# Shaping a nanobody against a glyoxalase family protein

The starting design is a 125-residue nanobody with no well-defined position on its target, a bacterial protein of the glyoxalase/bleomycin resistance/dioxygenase family. Every structure and outcome here reflects a computer prediction, not a laboratory measurement.

Target: MLHIAYVNVFVRDLDRATVFYRDALGLQPQYASPEHGYASFAAGGVRLGIAVPGPEQSELVGRHTGVGLEVADLEAAYERLSGLGAHFAMPPTRQPWGGFMAMVADPDGNVFYLEQVAVERS

Starting design: DVQLVESGGGLVQAGGSLRLSCAASGFTIDKHAVYWGRQAPGKGREWVSGINPAYDKGAYASSVKGRFTISRDNAKNTLYLQMNNLKPEDTALYYCAKVRSDSSDVADSWDYDYWGQGTQVTVSS

Here is the predicted structure of the unmutated complex.
Amino acid sequence: MLHIAYVNVFVRDLDRATVFYRDALGLQPQYASPEHGYASFAAGGVRLGIAVPGPEQSELVGRHTGVGLEVADLEAAYERLSGLGAHFAMPPTRQPWGGFMAMVADPDGNVFYLEQVAVERS
Amino acid sequence: DVQLVESGGGLVQAGGSLRLSCAASGFTIDKHAVYWGRQAPGKGREWVSGINPAYDKGAYASSVKGRFTISRDNAKNTLYLQMNNLKPEDTALYYCAKVRSDSSDVADSWDYDYWGQGTQVTVSS
Repeated sequence: MLHIAYVNVFVRDLDRATVFYRDALGLQPQYASPEHGYASFAAGGVRLGIAVPGPEQSELVGRHTGVGLEVADLEAAYERLSGLGAHFAMPPTRQPWGGFMAMVADPDGNVFYLEQVAVERS
Repeated sequence: DVQLVESGGGLVQAGGSLRLSCAASGFTIDKHAVYWGRQAPGKGREWVSGINPAYDKGAYASSVKGRFTISRDNAKNTLYLQMNNLKPEDTALYYCAKVRSDSSDVADSWDYDYWGQGTQVTVSS
């Protein structure tokens, strides 16, 4: 049975990217191998990895990842992420199908969806 | 333990300048996202300016952009806020904060970050 174990995102600088994924996105660090240009974060049962590519893979940096991240209050997340320096390619916007979503970029231009969903908060 | 100690507040006339300092301990200021916030009497907390090592420059609330400058001194583990052309509406308790990333339940709220005690800035007309 196949399942998604991890998603990797390519970055130019591991330390700068780590601050974004840890501090701006609030993802829990799991593993770091700076000498190999790799670190990973817990993302709801899936590992989100960040990697510095070799020269032959440099064009993989700065892509729309297609990854969607869920948040309880998208407007609050937008305010917080903007205050932490994140660039939004699309601000919180109601979509034609009813979804409430934004697009946020990491420091290297890798883009994620943020989508508001109802989650219980205790 | 994370500690943040602000200083440099005071009474200043409109149009004047102040430089706030935030001495940090328990973490390395150049490796974490940090910011300045403020709270005026009877109002909620307002984000003012942040600096994130993931980006090349500071970010600013529209109300202070062009007047305030955030910076770090990594050797002193200290965050600064240079405030120029101060206005009466800038009167507030100013505090620095370190982003909290050790709890997955709080990614969308400022309320759970580590905060200093604050330093008062009062701008007279």

Numbering runs sequentially along each chain, without an antibody scheme. Each trial changes the working design, the best binder so far, and is compared with it.

## The CDR loops

Problem: Neither Y55 nor D56, in the binder's CDR2, has reliable contacts. Does Y55->P + D56->G reduce predicted binding?

Solution: Yes, it reduces it. The variant also lacks a settled position, so contacts cannot explain the drop. The starting design stays.

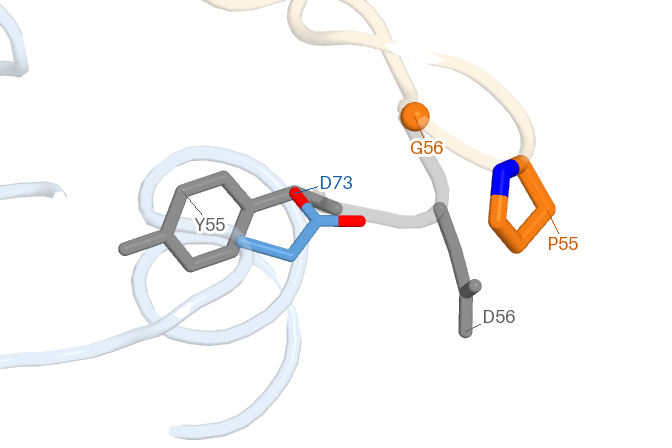
Y55->P + D56->G near target D73, with the old binder laid onto the new pose, old side chains gray, new ones orange and target residues blue. The close-ups each come from a single predicted structure, whose polar contacts are dashed; the text goes by what most predictions agree on, which may be fewer bonds.

Problem: Binder N52 in CDR2 and A107 in CDR3 have no defined partners either. Would N52->F + A107->V likely compromise the hold on the target?

Solution: Unlikely; the hold is predicted to tighten, and this becomes the working design. A defined pose appears, with F52 against target V19, F20, A24 and L84, and V107 against target L25 and L81. Burying these nonpolar surfaces probably helps, though neither change is tested alone.

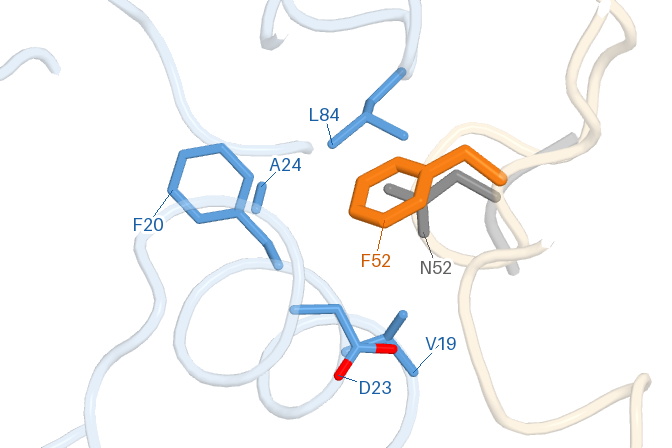
N52->F among target V19, F20, D23, A24 and L84.

Problem: In CDR3, the S109 backbone hydrogen-bonds to target R80, and binder D113 forms a salt bridge with that same arginine. Does S109->N + D113->A weaken binding?

Solution: Yes, predicted binding falls sharply and the pose becomes uncertain. Alanine cannot pair with a positive charge, a plausible cause, although the change at 109 may share the blame.

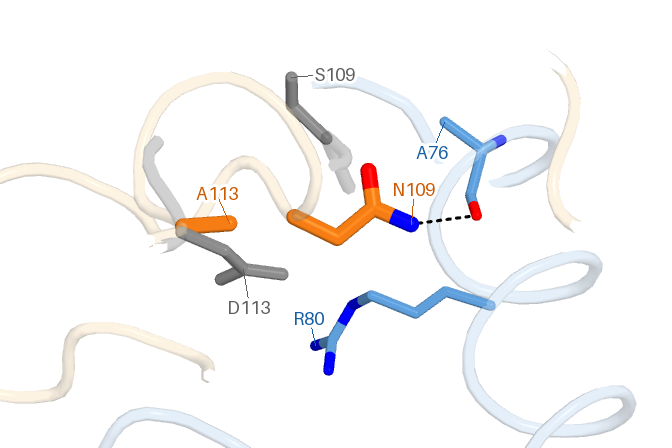
S109->N + D113->A beside target A76 and R80.

Problem: H32 in CDR1 hydrogen-bonds to target R22. D108 in CDR3 rests against target V71, D73, A76 and A77 and bonds to the D73 backbone. Does H32->Y + D108->I leave the target bound more firmly?

Solution: No, about as firmly in the prediction, so the working design stays. Y32 leans on target R22, I108 only grazes target R80, and other CDR3 contacts with target L25, G26 and R80 disappear. The contacts do not explain why these losses cost so little.

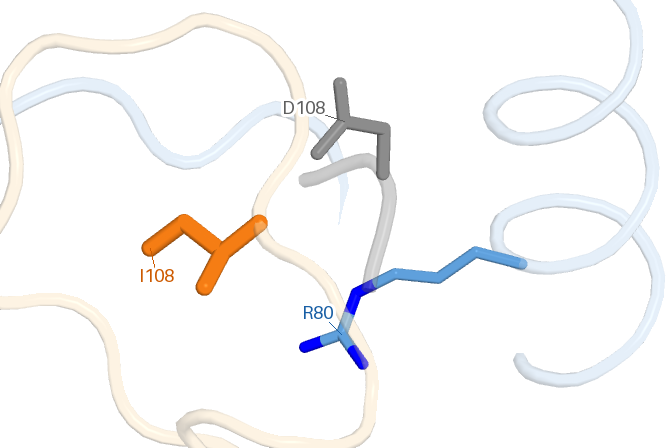
D108->I near target R80, with the old binder laid onto the new pose.

Problem: Binder S109 holds target R80 through its backbone. True or false: S109->M changes binding very little.

Solution: False; predicted binding deteriorates, and no reliable pose remains. Methionine has the same backbone atoms, so its longer side chain may crowd the site or disturb the loop.

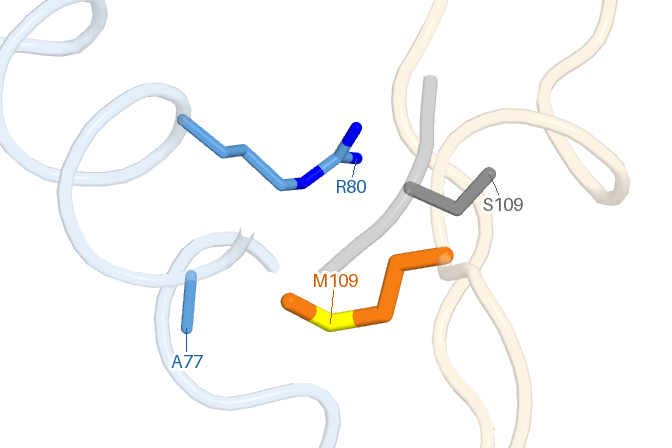
S109->M beside target A77 and R80.

## The patch around target L84 and the loops at G26 and G44

Problem: Binder F52 touches target V19, F20, A24 and L84, while V99, at the base of CDR3, touches target D23 and L84. Would F52->Y + V99->P make a stronger or a weaker candidate?

Solution: Stronger, by prediction, and both changes carry forward. The pose shifts. Y52 still meets target L84 and hydrogen-bonds to the G83 and L84 backbones, while P99 keeps valine's partners. Binder H32 and Y35 gain packing against target R22 and L84, respectively. The backbone bond to target G26 passes from binder S104 to S103, and some packing on target L25 and P107 is lost. The new hydroxyl, a loop stiffened by proline, or both could account for the gain.

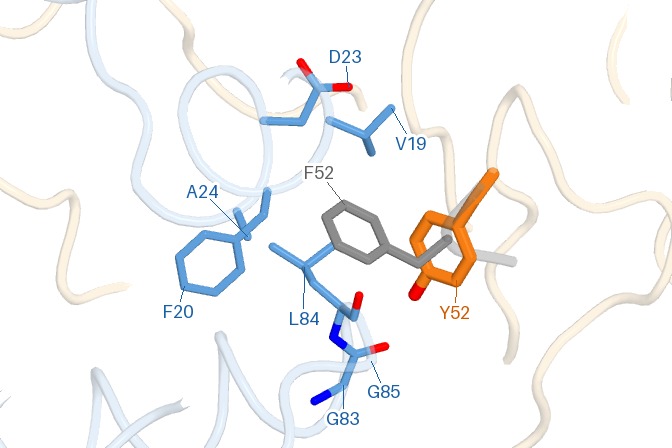
F52->Y among target V19, F20, D23, A24, G83, L84 and G85.

Problem: Y35 in CDR1 lies against target L84, and S103 in CDR3 pairs backbone to backbone with target G26 and Q28. Does Y35->T + S103->A reduce binding?

Solution: Yes, the predicted reduction is large, and the binder loses its defined position. Threonine may be too short to replace the aromatic ring. Alanine could in principle keep the backbone bonds, but the two effects are not separated.

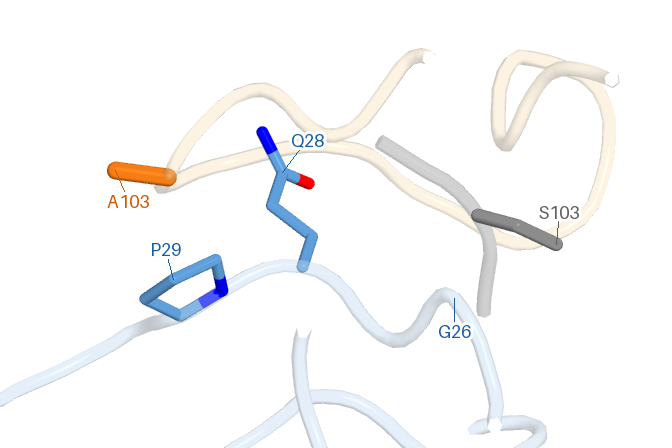
S103->A near target G26, Q28 and P29, with the variant laid onto the earlier pose.

Problem: Binder S104 touches target A42 and shares a backbone bond with target G44. Would S104->T likely compromise the hold?

Solution: Unlikely; the modelled hold stays about the same, and serine remains. Threonine keeps both contacts, suggesting room for its extra methyl group. Elsewhere, contacts with target R16 and G26 appear, while binder Y52 loses its bond to target L84.

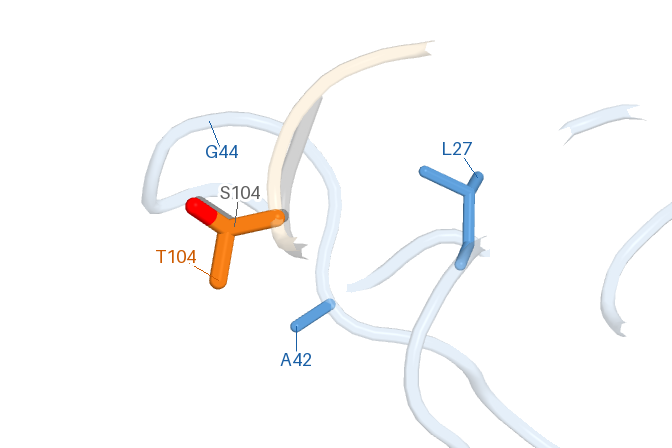
S104->T beside target L27, A42 and G44.

Problem: Binder Y52 bonds to the target's G83 and L84 backbones and rests against L84. Does Y52->N weaken binding?

Solution: No, it strengthens predicted binding, and the original asparagine returns to the working design. N52 keeps the packing and hydrogen bond at target L84. Nearby, binder A54 now touches target V19 and bonds through its backbone to target R16. The smaller side chain may let CDR2 settle closer.

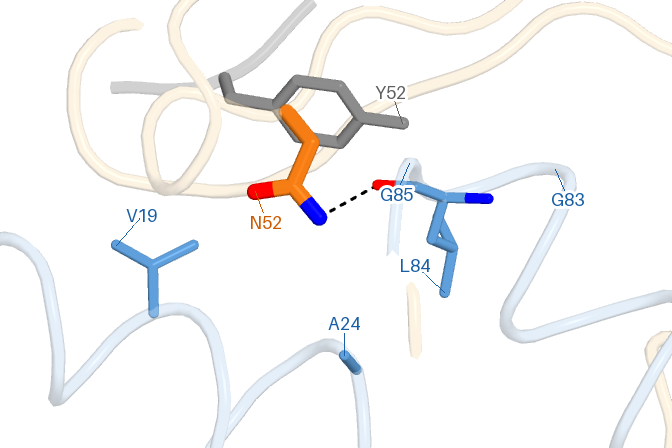
Y52->N among target V19, A24, G83, L84 and G85.

Problem: In this new working design, S104 still meets target A42 and G44. True or false: S104->T changes binding very little here.

Solution: True, according to the prediction, and serine again stays. Threonine reproduces the packing and the backbone bond, so its methyl group appears to add nothing useful.

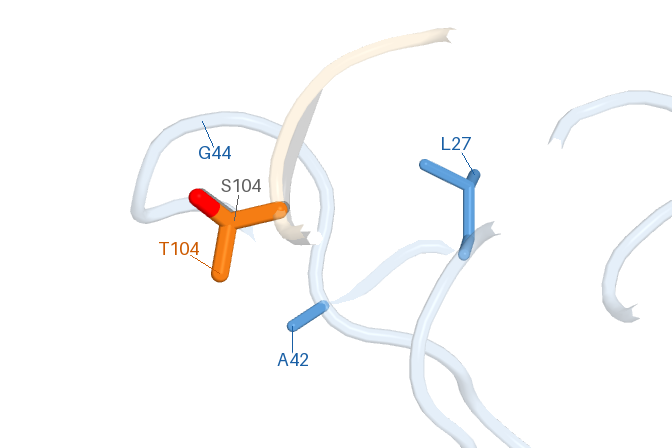
S104->T with target L27, A42 and G44.

## CDR3 around target V71 and R80, and the CDR2 edge

Problem: Binder D108 touches target V71 and A77 and bonds to the A72 and D73 backbones. Binder W110 covers target R80, G83 and L84. Would D108->F + W110->Y make a stronger or a weaker candidate?

Solution: Much weaker, the prediction suggests. F108 contacts target V71, A77, R80 and L81, but its ring cannot make aspartate's hydrogen bonds. Y110 reaches only target R80. Bonds to target R16, G26 and Q28 also vanish, though binder K31 gains a salt bridge to target D15. Either change could be unseating the loops.

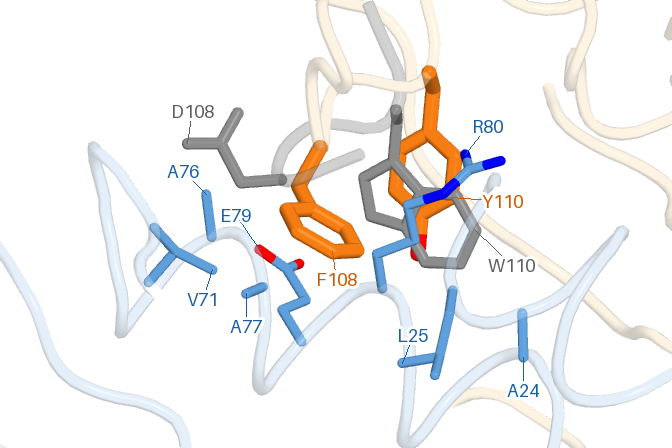
D108->F + W110->Y among target A24, L25, V71, A76, A77, E79 and R80.

Problem: Binder Y55 lies on target G85, A86 and P107, and binder D108 meets target V71, A72, D73 and A77. Does Y55->S + D108->V reduce binding?

Solution: Yes, computed binding drops greatly, leaving no dependable pose. Serine gives up a broad aromatic surface, and valine gives up side-chain hydrogen bonding. Either may matter, though isoleucine at 108 is tolerated in the earlier pairing with H32->Y.

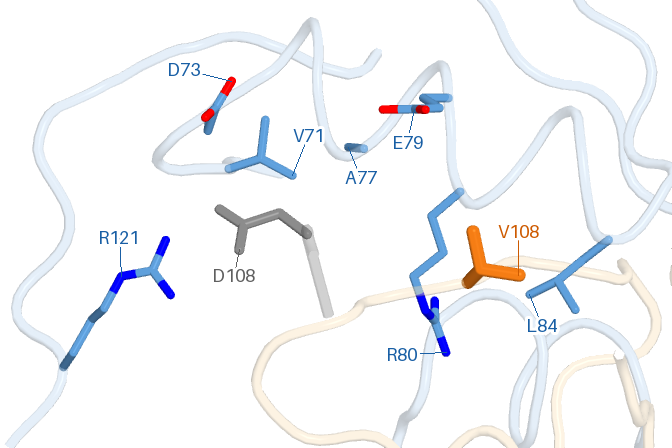
D108->V near target V71, D73, A77 and R80, with the variant laid onto the earlier pose.

Problem: Binder N52 bonds to target L84. Binder V107 touches target G26 and R80, and its backbone bonds to target L25 and R80. Would N52->Y + V107->Y likely compromise the hold?

Solution: Yes, the hold is expected to suffer badly. Y52 touches target L84 and G85, and Y107 only target G26, with neither keeping its hydrogen bonds. Binder A54 loses target R16 and V19. Tyrosine at 52 is already less favored than asparagine, and bulk at 107 may add to the damage.

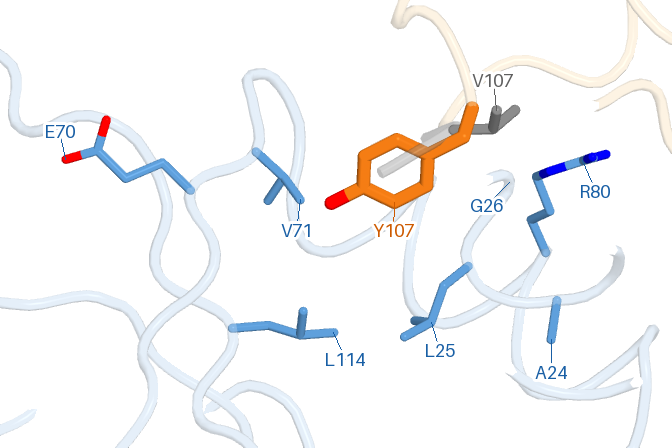
V107->Y among target A24, L25, G26, E70, V71, R80 and L114.

## CDR3 along target R22, G26 and G44

Problem: Binder S101 rests against target R22, while binder N52 holds the target's L84 backbone. Does N52->Y + S101->H weaken binding?

Solution: Yes, by a large predicted margin. H101 still touches target R22, and Y52 bonds to target G83 instead. Binder A54 again loses both partners, and S104 loses target A42. The recurring loss at A54 points toward the tyrosine, but histidine's share is unknown.

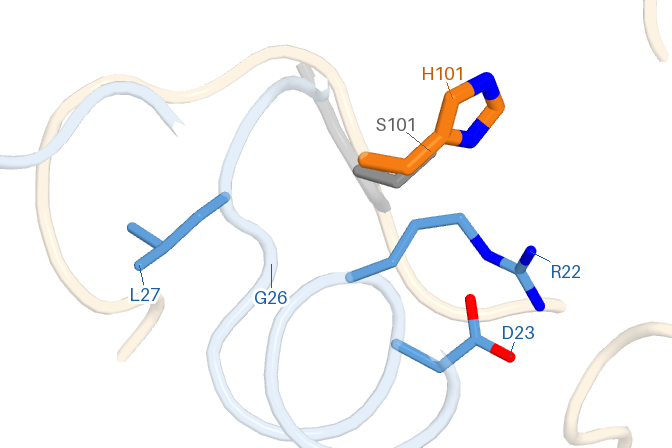
S101->H beside target R22, D23, G26 and L27.

Problem: Target R22 is the only steady partner of binder S101. Does S101->T leave the target bound more firmly?

Solution: No, about as firmly in the model, so the change is not kept. T101 touches target R22 and D23, and binder D102 gains a backbone bond to target G26, while binder S104 loses target A42. These small shifts may cancel.

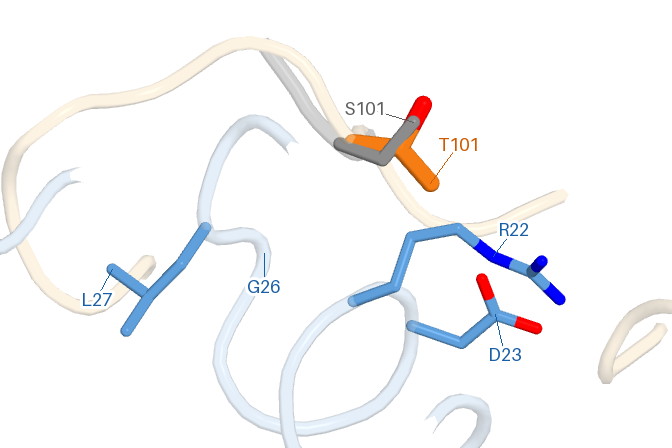
S101->T beside target R22, D23, G26 and L27.

Problem: Binder S101 touches target R22, and binder S103 pairs with the target backbone at G26 and Q28. True or false: S101->V + S103->M changes binding very little.

Solution: False; predicted binding deteriorates greatly. V101 keeps target R22, but M103 finds no lasting partner. Binder S104 loses target A42 and G44, and A54 loses target R16, despite extra packing by binder V107 and D108. Methionine may pry this stretch away, though valine could contribute.

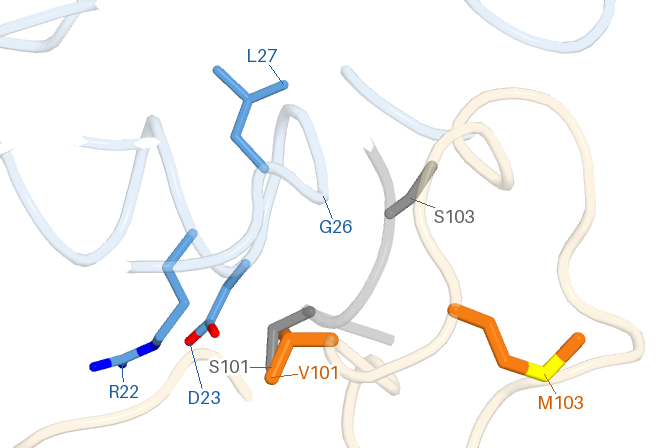
S101->V + S103->M near target R22, D23, G26 and L27.

Problem: Binder S104 meets target A42 and G44, while binder S109 now only brushes target R80. Would S104->D + S109->D make a stronger or a weaker candidate?

Solution: Neither; it is predicted to be about equivalent, and the working design stays. D104 keeps the backbone bond and touches both partners. D109 forms no salt bridge with target R80, which may be why its charge brings no evident gain. Binder W47 gains a bond to target G83 as W110 loses contact there.

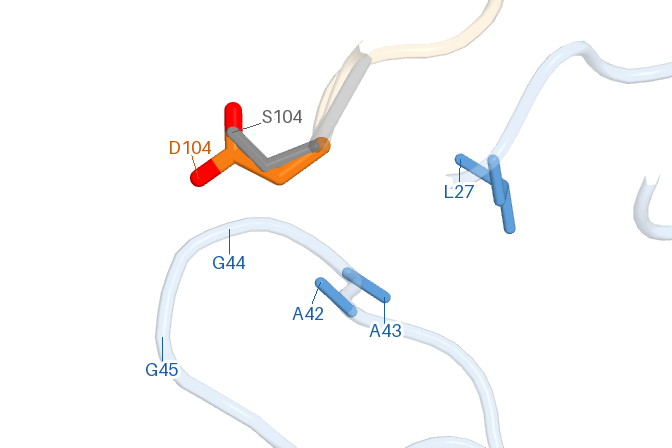
S104->D beside target L27, A42, A43, G44 and G45.

## The whole interface

The best design comes from the Y52->N trial and differs from the start only by V99->P + A107->V. It is predicted to bind far better than the start, with moderate confidence in the modelled interface.

Best design: DVQLVESGGGLVQAGGSLRLSCAASGFTIDKHAVYWGRQAPGKGREWVSGINPAYDKGAYASSVKGRFTISRDNAKNTLYLQMNNLKPEDTALYYCAKPRSDSSDVVDSWDYDYWGQGTQVTVSS

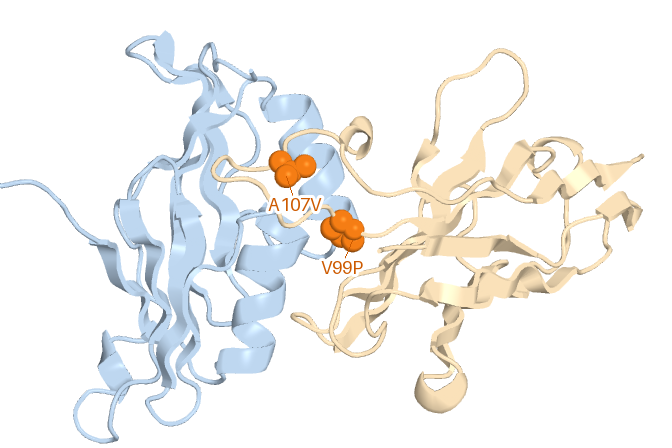
The whole complex, with the target pale blue, the binder pale orange and the changed side chains P99 and V107 as orange spheres.

The predictions favor a binder that surrounds target L84 with Y35, N52, P99 and W110. Asparagine is preferred to tyrosine at 52, apparently because it lets binder A54 reach target R16 and V19. Proline at 99 and valine at 107 succeed as a pair, with their separate contributions unknown.

They also favor a CDR3 whose backbone bonds to target L25, G26, Q28 and G44 through the compact residues S103, S104 and V107. Threonine is tolerated at binder 101, and threonine or aspartate at 104. Binder D56 and D113 pair with target R16 and R80, respectively, while D108 bonds to the target backbone.

The predictions argue against methionine at binder 109. With less certainty, because these changes come in pairs, they also discourage bulky side chains at 101, 103, 107 and 108, losing the charge at 113, and shrinking the aromatic residues at 35, 55 and 110.